The starting design was an 83-residue minibinder that lay with its second and third helices against a patch of helices and loops on bacterial 5-carboxymethyl-2-hydroxymuconate isomerase.

Target sequence: MPNVTIYIPMEQMPCDQRLAELSSDCTKLCTRVLAAELDNVHVIFVDVRHGRGHPVFAEVQYRLETFRTPEVMNRFMEALEDAIARCTGLTARIRCFGYGASNIHARS

Starting binder: GPEELVAEIERRFEEALAAARAASKEEAERIVARFYEFLLDAMFGSEGNLDDQPLPDGTPGFEVHRRYVERVRELKREVERMN

The two are predicted to dock like this:
Amino acid sequence: MPNVTIYIPMEQMPCDQRLAELSSDCTKLCTRVLAAELDNVHVIFVDVRHGRGHPVFAEVQYRLETFRTPEVMNRFMEALEDAIARCTGLTARIRCFGYGASNIHARS
Amino acid sequence: GPEELVAEIERRFEEALAAARAASKEEAERIVARFYEFLLDAMFGSEGNLDDQPLPDGTPGFEVHRRYVERVRELKREVERMN
């Protein structure tokens, strides 16, 4: 963690170069705003059929830390929204779900 | 200016470190969180965006940010080991 999953409508999926740039930007946000270790960052893009709501949905799973305050998470979400808009031209709905260490079971 | 901001970051870090070492674990965690919010304001704030600016000695601002993020991680590990 953090795991960043971005659901993008099939017909509006950016080219590989733009996605590589977005992946880089998301990774920088995780390491610079969330203070995540690089090796723990995952970023994936998922082609979807859009049904209702904002065209892009970004789901972030992250480990709760005392320094990841609501203010820090708001900065992260604002910057992530801006990065997605630059890449896709689309408005993203962003939801970050925090988990305590005892609620995370992990296998690398 | 950038040098003044880096000096303030260093001062605030040293204060936070000393205070955290003298505090209960719970208070130390809050001290680290407050310092980190300050660090982010210093790096990405509207008047002091060090991330995009080099220091006069040539040090990139993002290196300063990366340095203090790493120090925050080390301090967090230290606090986690407190009783």

From binder helix 2, Tyr36 and Leu40 rested on the target's Val33 and Val72, while Asp41 paired with target Arg75. From helix 3, His65 and Arg73 hydrogen-bonded to the target backbone, with Val69 between them on target Ala35. All structures and binding outcomes here were predicted, not measured.

## Variant 1: L40F

The model suggested that L40F left affinity lower than in the starting design. Binder Leu40 had fitted among target Val33, Val72 and Arg75, and with phenylalanine the complex could not be placed reliably. The ring was probably too bulky, and leucine stayed.

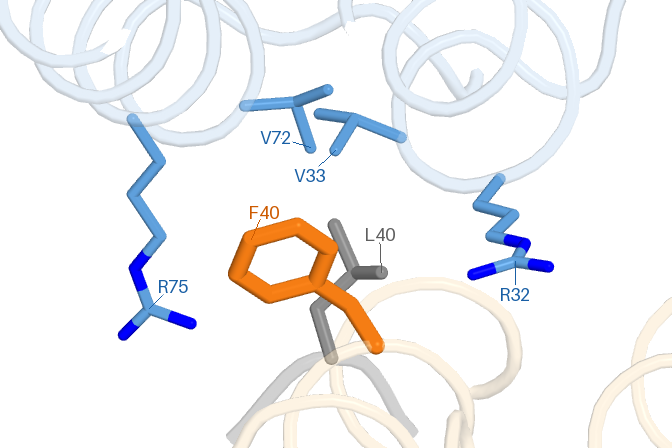
L40F, with the old side chain in gray, the new one in orange, and target Arg32, Val33, Val72 and Arg75 in blue. In every panel, a dashed line is a polar contact in that particular model; the description keeps to bonds found in a majority of the models.

## Variant 2: A33L

A33L was predicted to render the binder less potent. Ala33, on binder helix 2, had lain against Phe67 in a target loop. Leucine left the binding mode uncertain, perhaps because the helix passed too close to accommodate it.

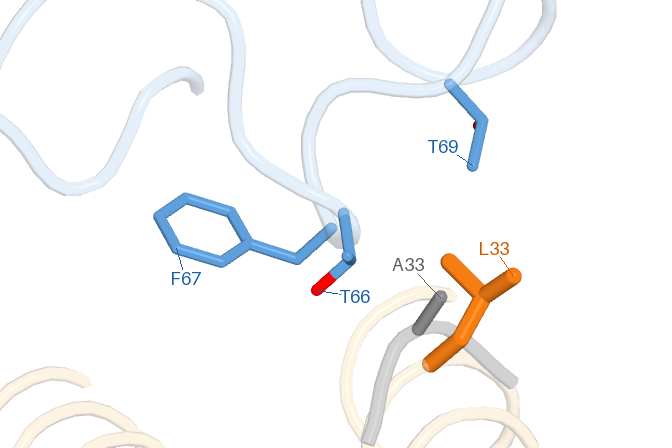
A33L beside target Thr66, Phe67 and Thr69.

## Variant 3: A33W

The A33W variant probably bound worse than the starting design, going by the prediction. Tryptophan, like leucine, gave no dependable arrangement in place of alanine's contact with target Phe67. Both results suggested limited room, and alanine remained.

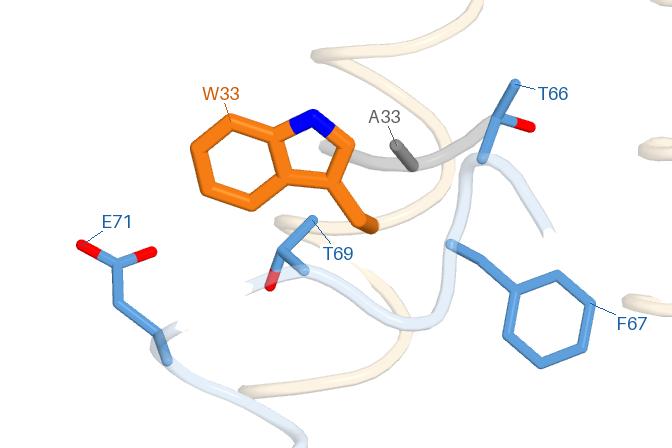
A33W with target Thr66, Phe67, Thr69 and Glu71.

## Variant 4: D51V

From what the model said, D51V likely enhanced binding greatly, and this became the best design so far. Asp51, in a binder loop, had formed a salt bridge with target Arg32, which valine only grazed. Elsewhere, binder Glu37 gained contact with target Glu71, although binder Asp41 also came near that like charge. These contacts did not readily explain so large a gain.

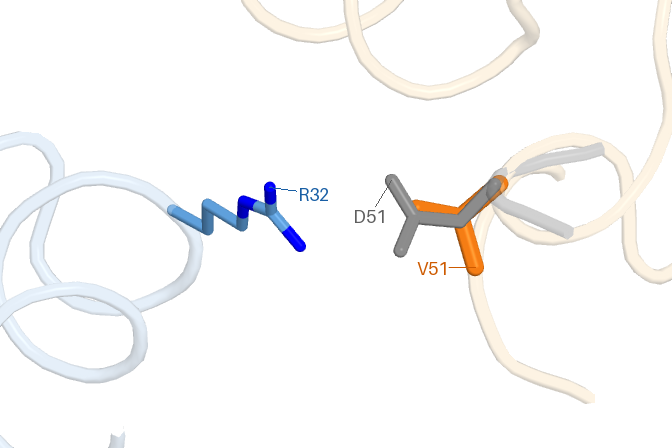
D51V next to target Arg32.

## Variant 5: F62E

The model suggested that F62E left affinity about where it was with D51V alone. Phe62, on binder helix 3, had only brushed target Arg32, whereas glutamate lay against it and formed a salt bridge. The cost of desolvating the charges may have offset their attraction, and the mutation was not kept.

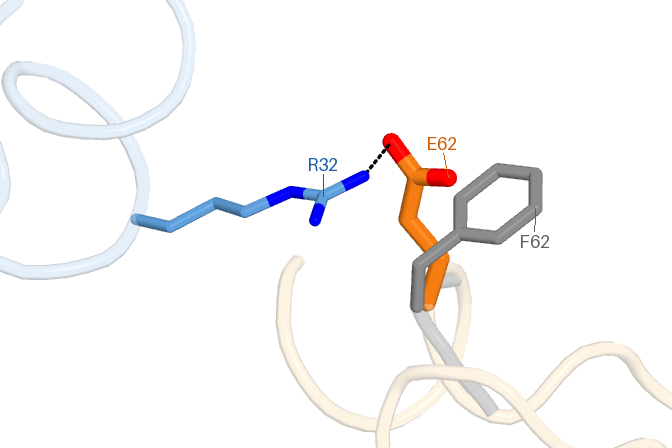
F62E beside target Arg32.

## Variant 6: R66M

R66M rendered the binder more potent in the prediction and joined D51V in the best design so far. Arg66, on binder helix 3, had made no lasting target contact. Methionine settled against target Thr31 and Arg32, and binder Phe44 gained contact with target Val33, though binder Glu70 neared the like-charged target Glu37. A flexible, uncharged chain plausibly made a better neighbour for Arg32 than another arginine did.

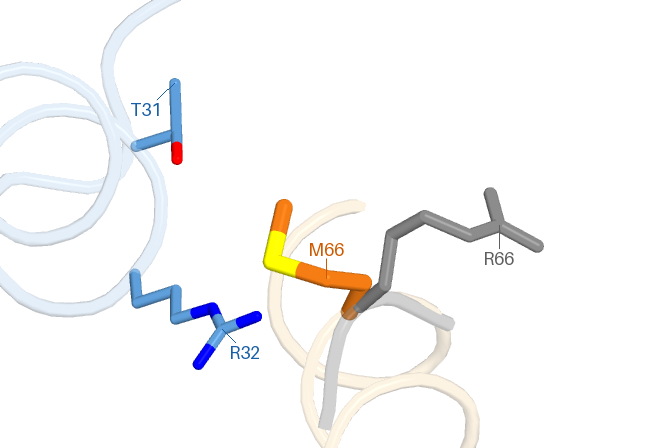
R66M with target Thr31 and Arg32.

## Variant 7: H65W

The H65W variant was predicted to bind far worse than the best design so far. Binder His65 had leaned on target Arg32 and hydrogen-bonded to its backbone. Tryptophan yielded no trustworthy complex, presumably because the larger indole could not reproduce that close fit.

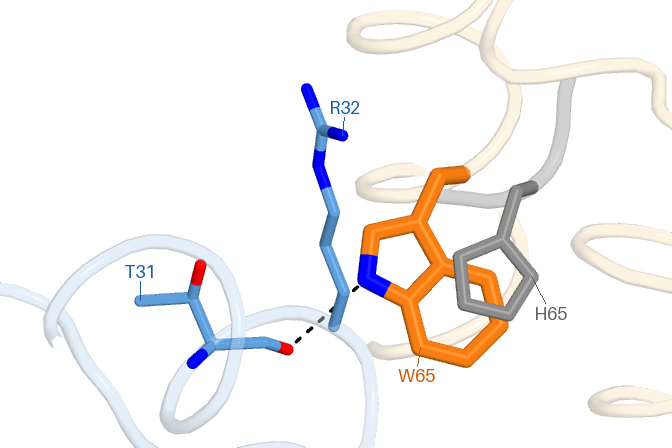
H65W near target Thr31 and Arg32.

## Variant 8: M66F

According to the model, M66F likely diminished binding sharply. Binder Met66 had lain across target Thr31 and Arg32, but with phenylalanine the binder's position became uncertain. Hydrophobicity alone seemed insufficient here, since methionine can bend along a surface that a rigid ring may clash with. Methionine stayed.

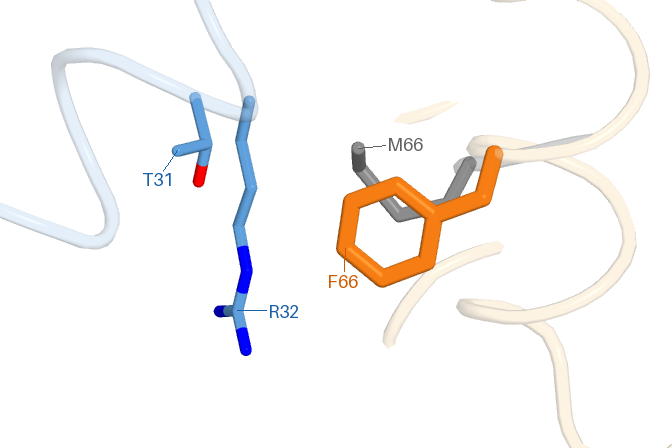
M66F beside target Thr31 and Arg32.

## Variant 9: V69L

The model suggested that V69L left affinity much lower than before. On binder helix 3, leucine kept valine's contact with target Ala35 and also reached target Arg32. However, binder Met66 lost target Thr31 and Arg32, and binder Phe44 lost target Val33. The longer side chain may have propped the surfaces apart, gaining contact at its neighbours' expense.

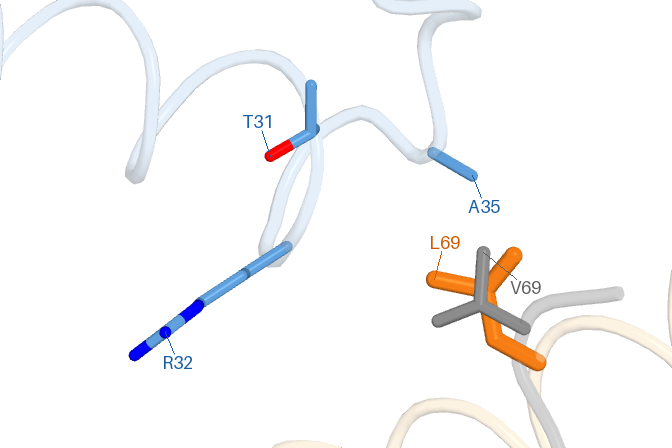
V69L with target Thr31, Arg32 and Ala35.

## Variant 10: H65Q

H65Q was predicted to render the binder far less potent. Glutamine preserved both histidine's contact with target Arg32 and the backbone hydrogen bond. Among the shifts elsewhere, binder Met66 lost target Thr31 and binder Glu37 lost target Glu71, while binder Arg73 gained a hydrogen bond to the backbone of target Ala36. These changes hardly accounted for the size of the drop, though the shape of the histidine ring may have mattered.

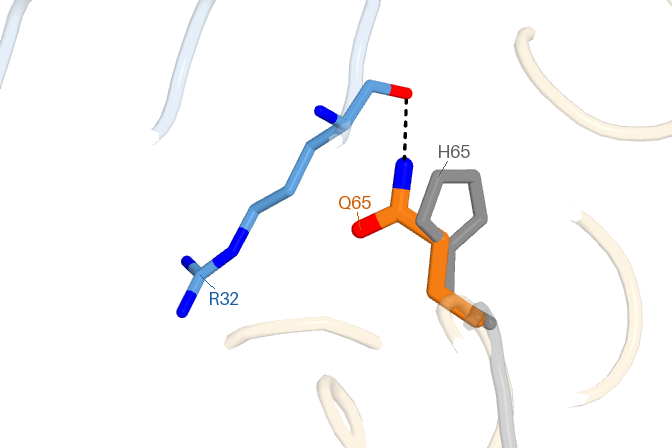
H65Q next to target Arg32.

## Variant 11: F62E

The F62E variant, now made with Met66 present, was predicted to bind better and became the best design so far. Binder Phe62 had by then been resting on target Arg32. Glutamate kept that contact and added a salt bridge, and binder Phe44 also reached Arg32. The same mutation had been neutral earlier, possibly because binder Arg66, one helical turn away, had competed for the carboxylate.

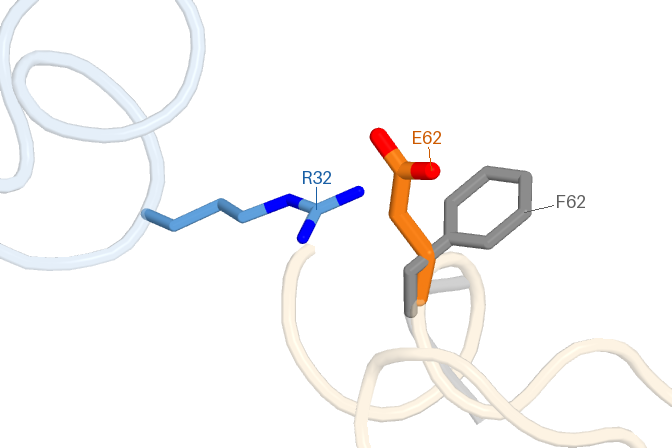
F62E with target Arg32.

## Variant 12: F44W

From what the model said, F44W likely weakened binding severely. Phe44, in a binder loop, had touched both target Arg32 and Val33. Tryptophan kept Arg32 and gained a backbone hydrogen bond with target Arg75, but gave up Val33. Arg32 also lost its contact with binder Val51 and a salt bridge with binder Asp52, suggesting that the larger ring had displaced the loop.

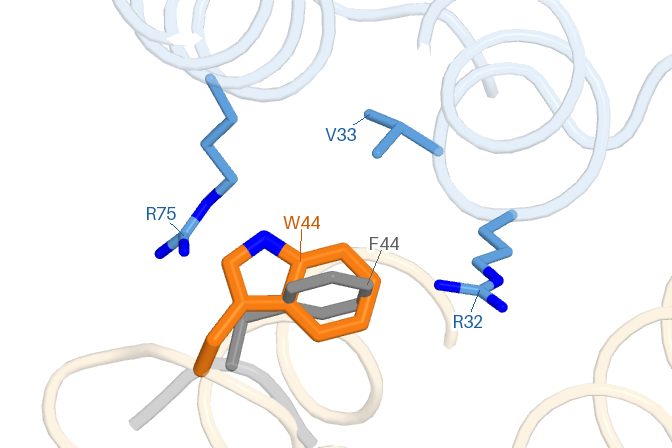
F44W with target Arg32, Val33 and Arg75.

## Variant 13: L40Y

The model put the affinity of L40Y far below that of the best design so far. Where binder Leu40 had nestled among target Val33, Val72 and Arg75, tyrosine gave no reliable complex. Together with phenylalanine, this pointed to a hollow suited to a branched aliphatic chain and too tight for an aromatic ring.

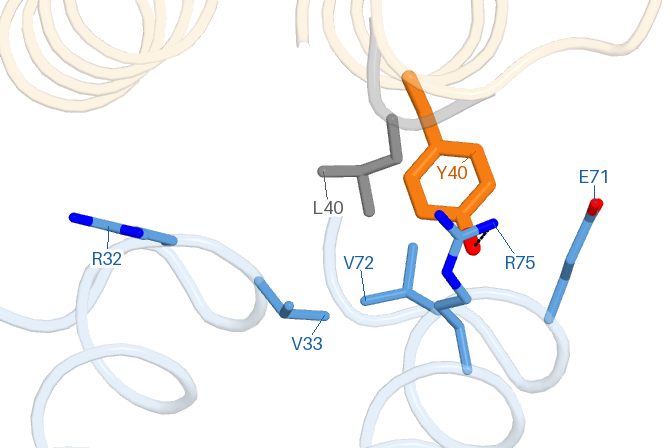
L40Y among target Arg32, Val33, Glu71, Val72 and Arg75.

## Variant 14: E62K

E62K rendered the binder less potent in the prediction. Lysine still touched target Arg32, but replaced the salt bridge with a pair of neighbouring positive charges. Binder Phe44, Val51 and Asp52 all lost their interactions with that arginine too. Repulsion was the likely cause, and glutamate stayed.

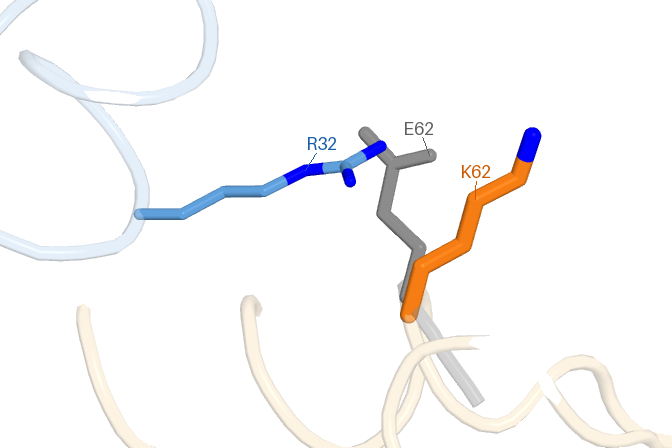
E62K beside target Arg32.

## Variant 15: R73K

The R73K variant was predicted to bind about equally well and was not carried forward. On binder helix 3, lysine retained arginine's salt bridge with target Glu37 and touched target Ala35, without the hydrogen bond to its backbone. Binder Tyr36 also lost contact with Ala35. The positive charge appeared to matter more than which side chain supplied it.

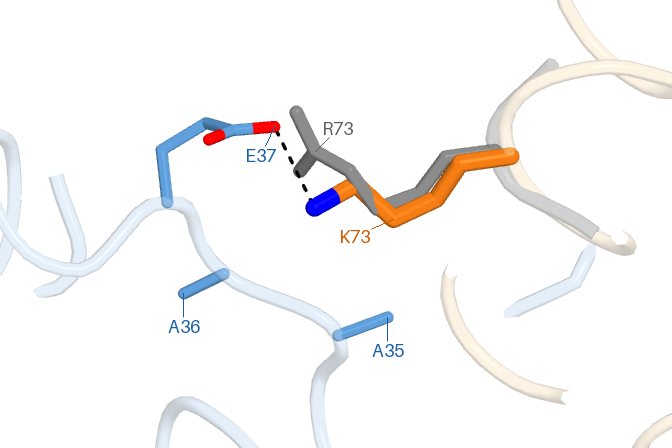
R73K with target Ala35, Ala36 and Glu37.

## Variant 16: Y36M

According to the model, Y36M likely had little effect on binding. Binder Tyr36 had hydrogen-bonded to the backbone of target Arg32 and Val33 and touched Val33, Ala35, Phe67 and Val72. Methionine kept only Phe67, but the binder's own Val32 and Val72 also closed on that ring. This extra packing may have compensated, although the contacts alone would have suggested a loss. Tyrosine was retained.

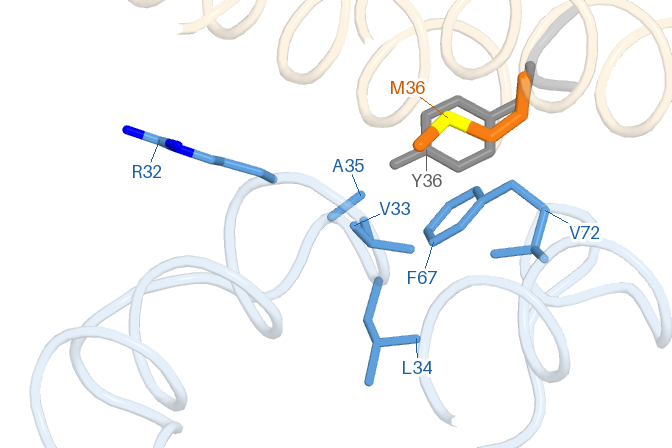
Y36M among target Arg32, Val33, Leu34, Ala35, Phe67 and Val72.

## Variant 17: V32M

The model suggested that V32M left affinity essentially unchanged. Val32, on binder helix 2, had scarcely reached target Phe67, and methionine made fuller contact. That gain may only have repaid the cost of ordering a flexible side chain, and valine stayed.

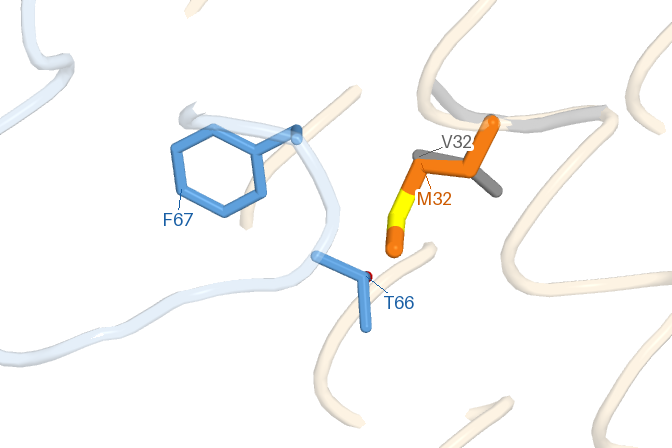
V32M near target Thr66 and Phe67.

## Variant 18: F44R

F44R was predicted to render the binder less potent. Arginine gave up phenylalanine's contacts with target Arg32 and Val33 for a backbone hydrogen bond with target Arg75. As with tryptophan, binder Val51 and Asp52 let go of Arg32, again implying a disturbed loop. Binder Ala33 gained contact with target Phe67 and binder Arg77 paired with target Glu37, but apparently these did not make up the loss.

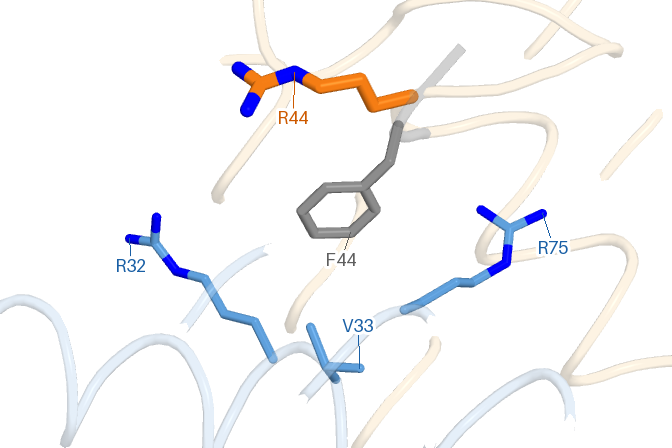
F44R with target Arg32, Val33 and Arg75.

## Variant 19: K76M

The K76M variant probably bound about equally, going by the prediction, and was not kept. Lys76, on binder helix 3, had formed a salt bridge with target Glu65 and lain against target Phe67. Methionine preserved only the latter contact, suggesting that the charge pair contributed little on balance.

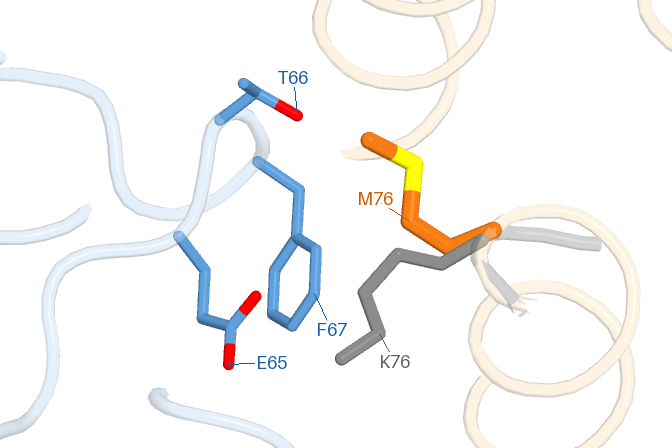
K76M beside target Glu65, Thr66 and Phe67.

## The final design

The best design overall was D51V/F62E/R66M. It was predicted to bind far better than the starting design, and its interface was modelled with confidence.

Final binder: GPEELVAEIERRFEEALAAARAASKEEAERIVARFYEFLLDAMFGSEGNLVDQPLPDGTPGEEVHMRYVERVRELKREVERMN

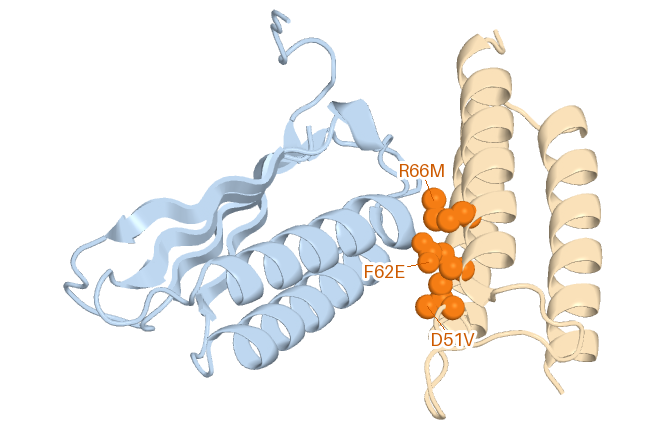
The whole final complex, with the target in pale blue, the binder in pale orange, and side chains that differ from the start as orange spheres.

## What the target wanted from a binder

The predictions favored surrounding target Arg32 with well-fitted side chains. On binder helix 3, that meant histidine at 65 against the target backbone, flexible methionine at 66 and, with that methionine present, glutamate at 62. In the binder loop, they favored phenylalanine at 44 and valine over aspartate at 51, with Asp52 supplying a salt bridge. An acid near Arg32 was therefore useful only in the right position and context.

The nonpolar contacts favored modest size: binder Leu40 against target Val33 and Val72, binder Val69 on target Ala35, and binder Ala33 near target Phe67. There was more latitude elsewhere, as methionine at binder position 32, 36 or 76, or lysine at 73, left predicted binding about the same.

The predictions disfavored larger side chains at binder positions 33, 40, 44, 65 and 69, a phenyl ring at 66, and positive charge at 44, 62 or 66. They also disfavored glutamine at 65, even though it kept the histidine's hydrogen bond.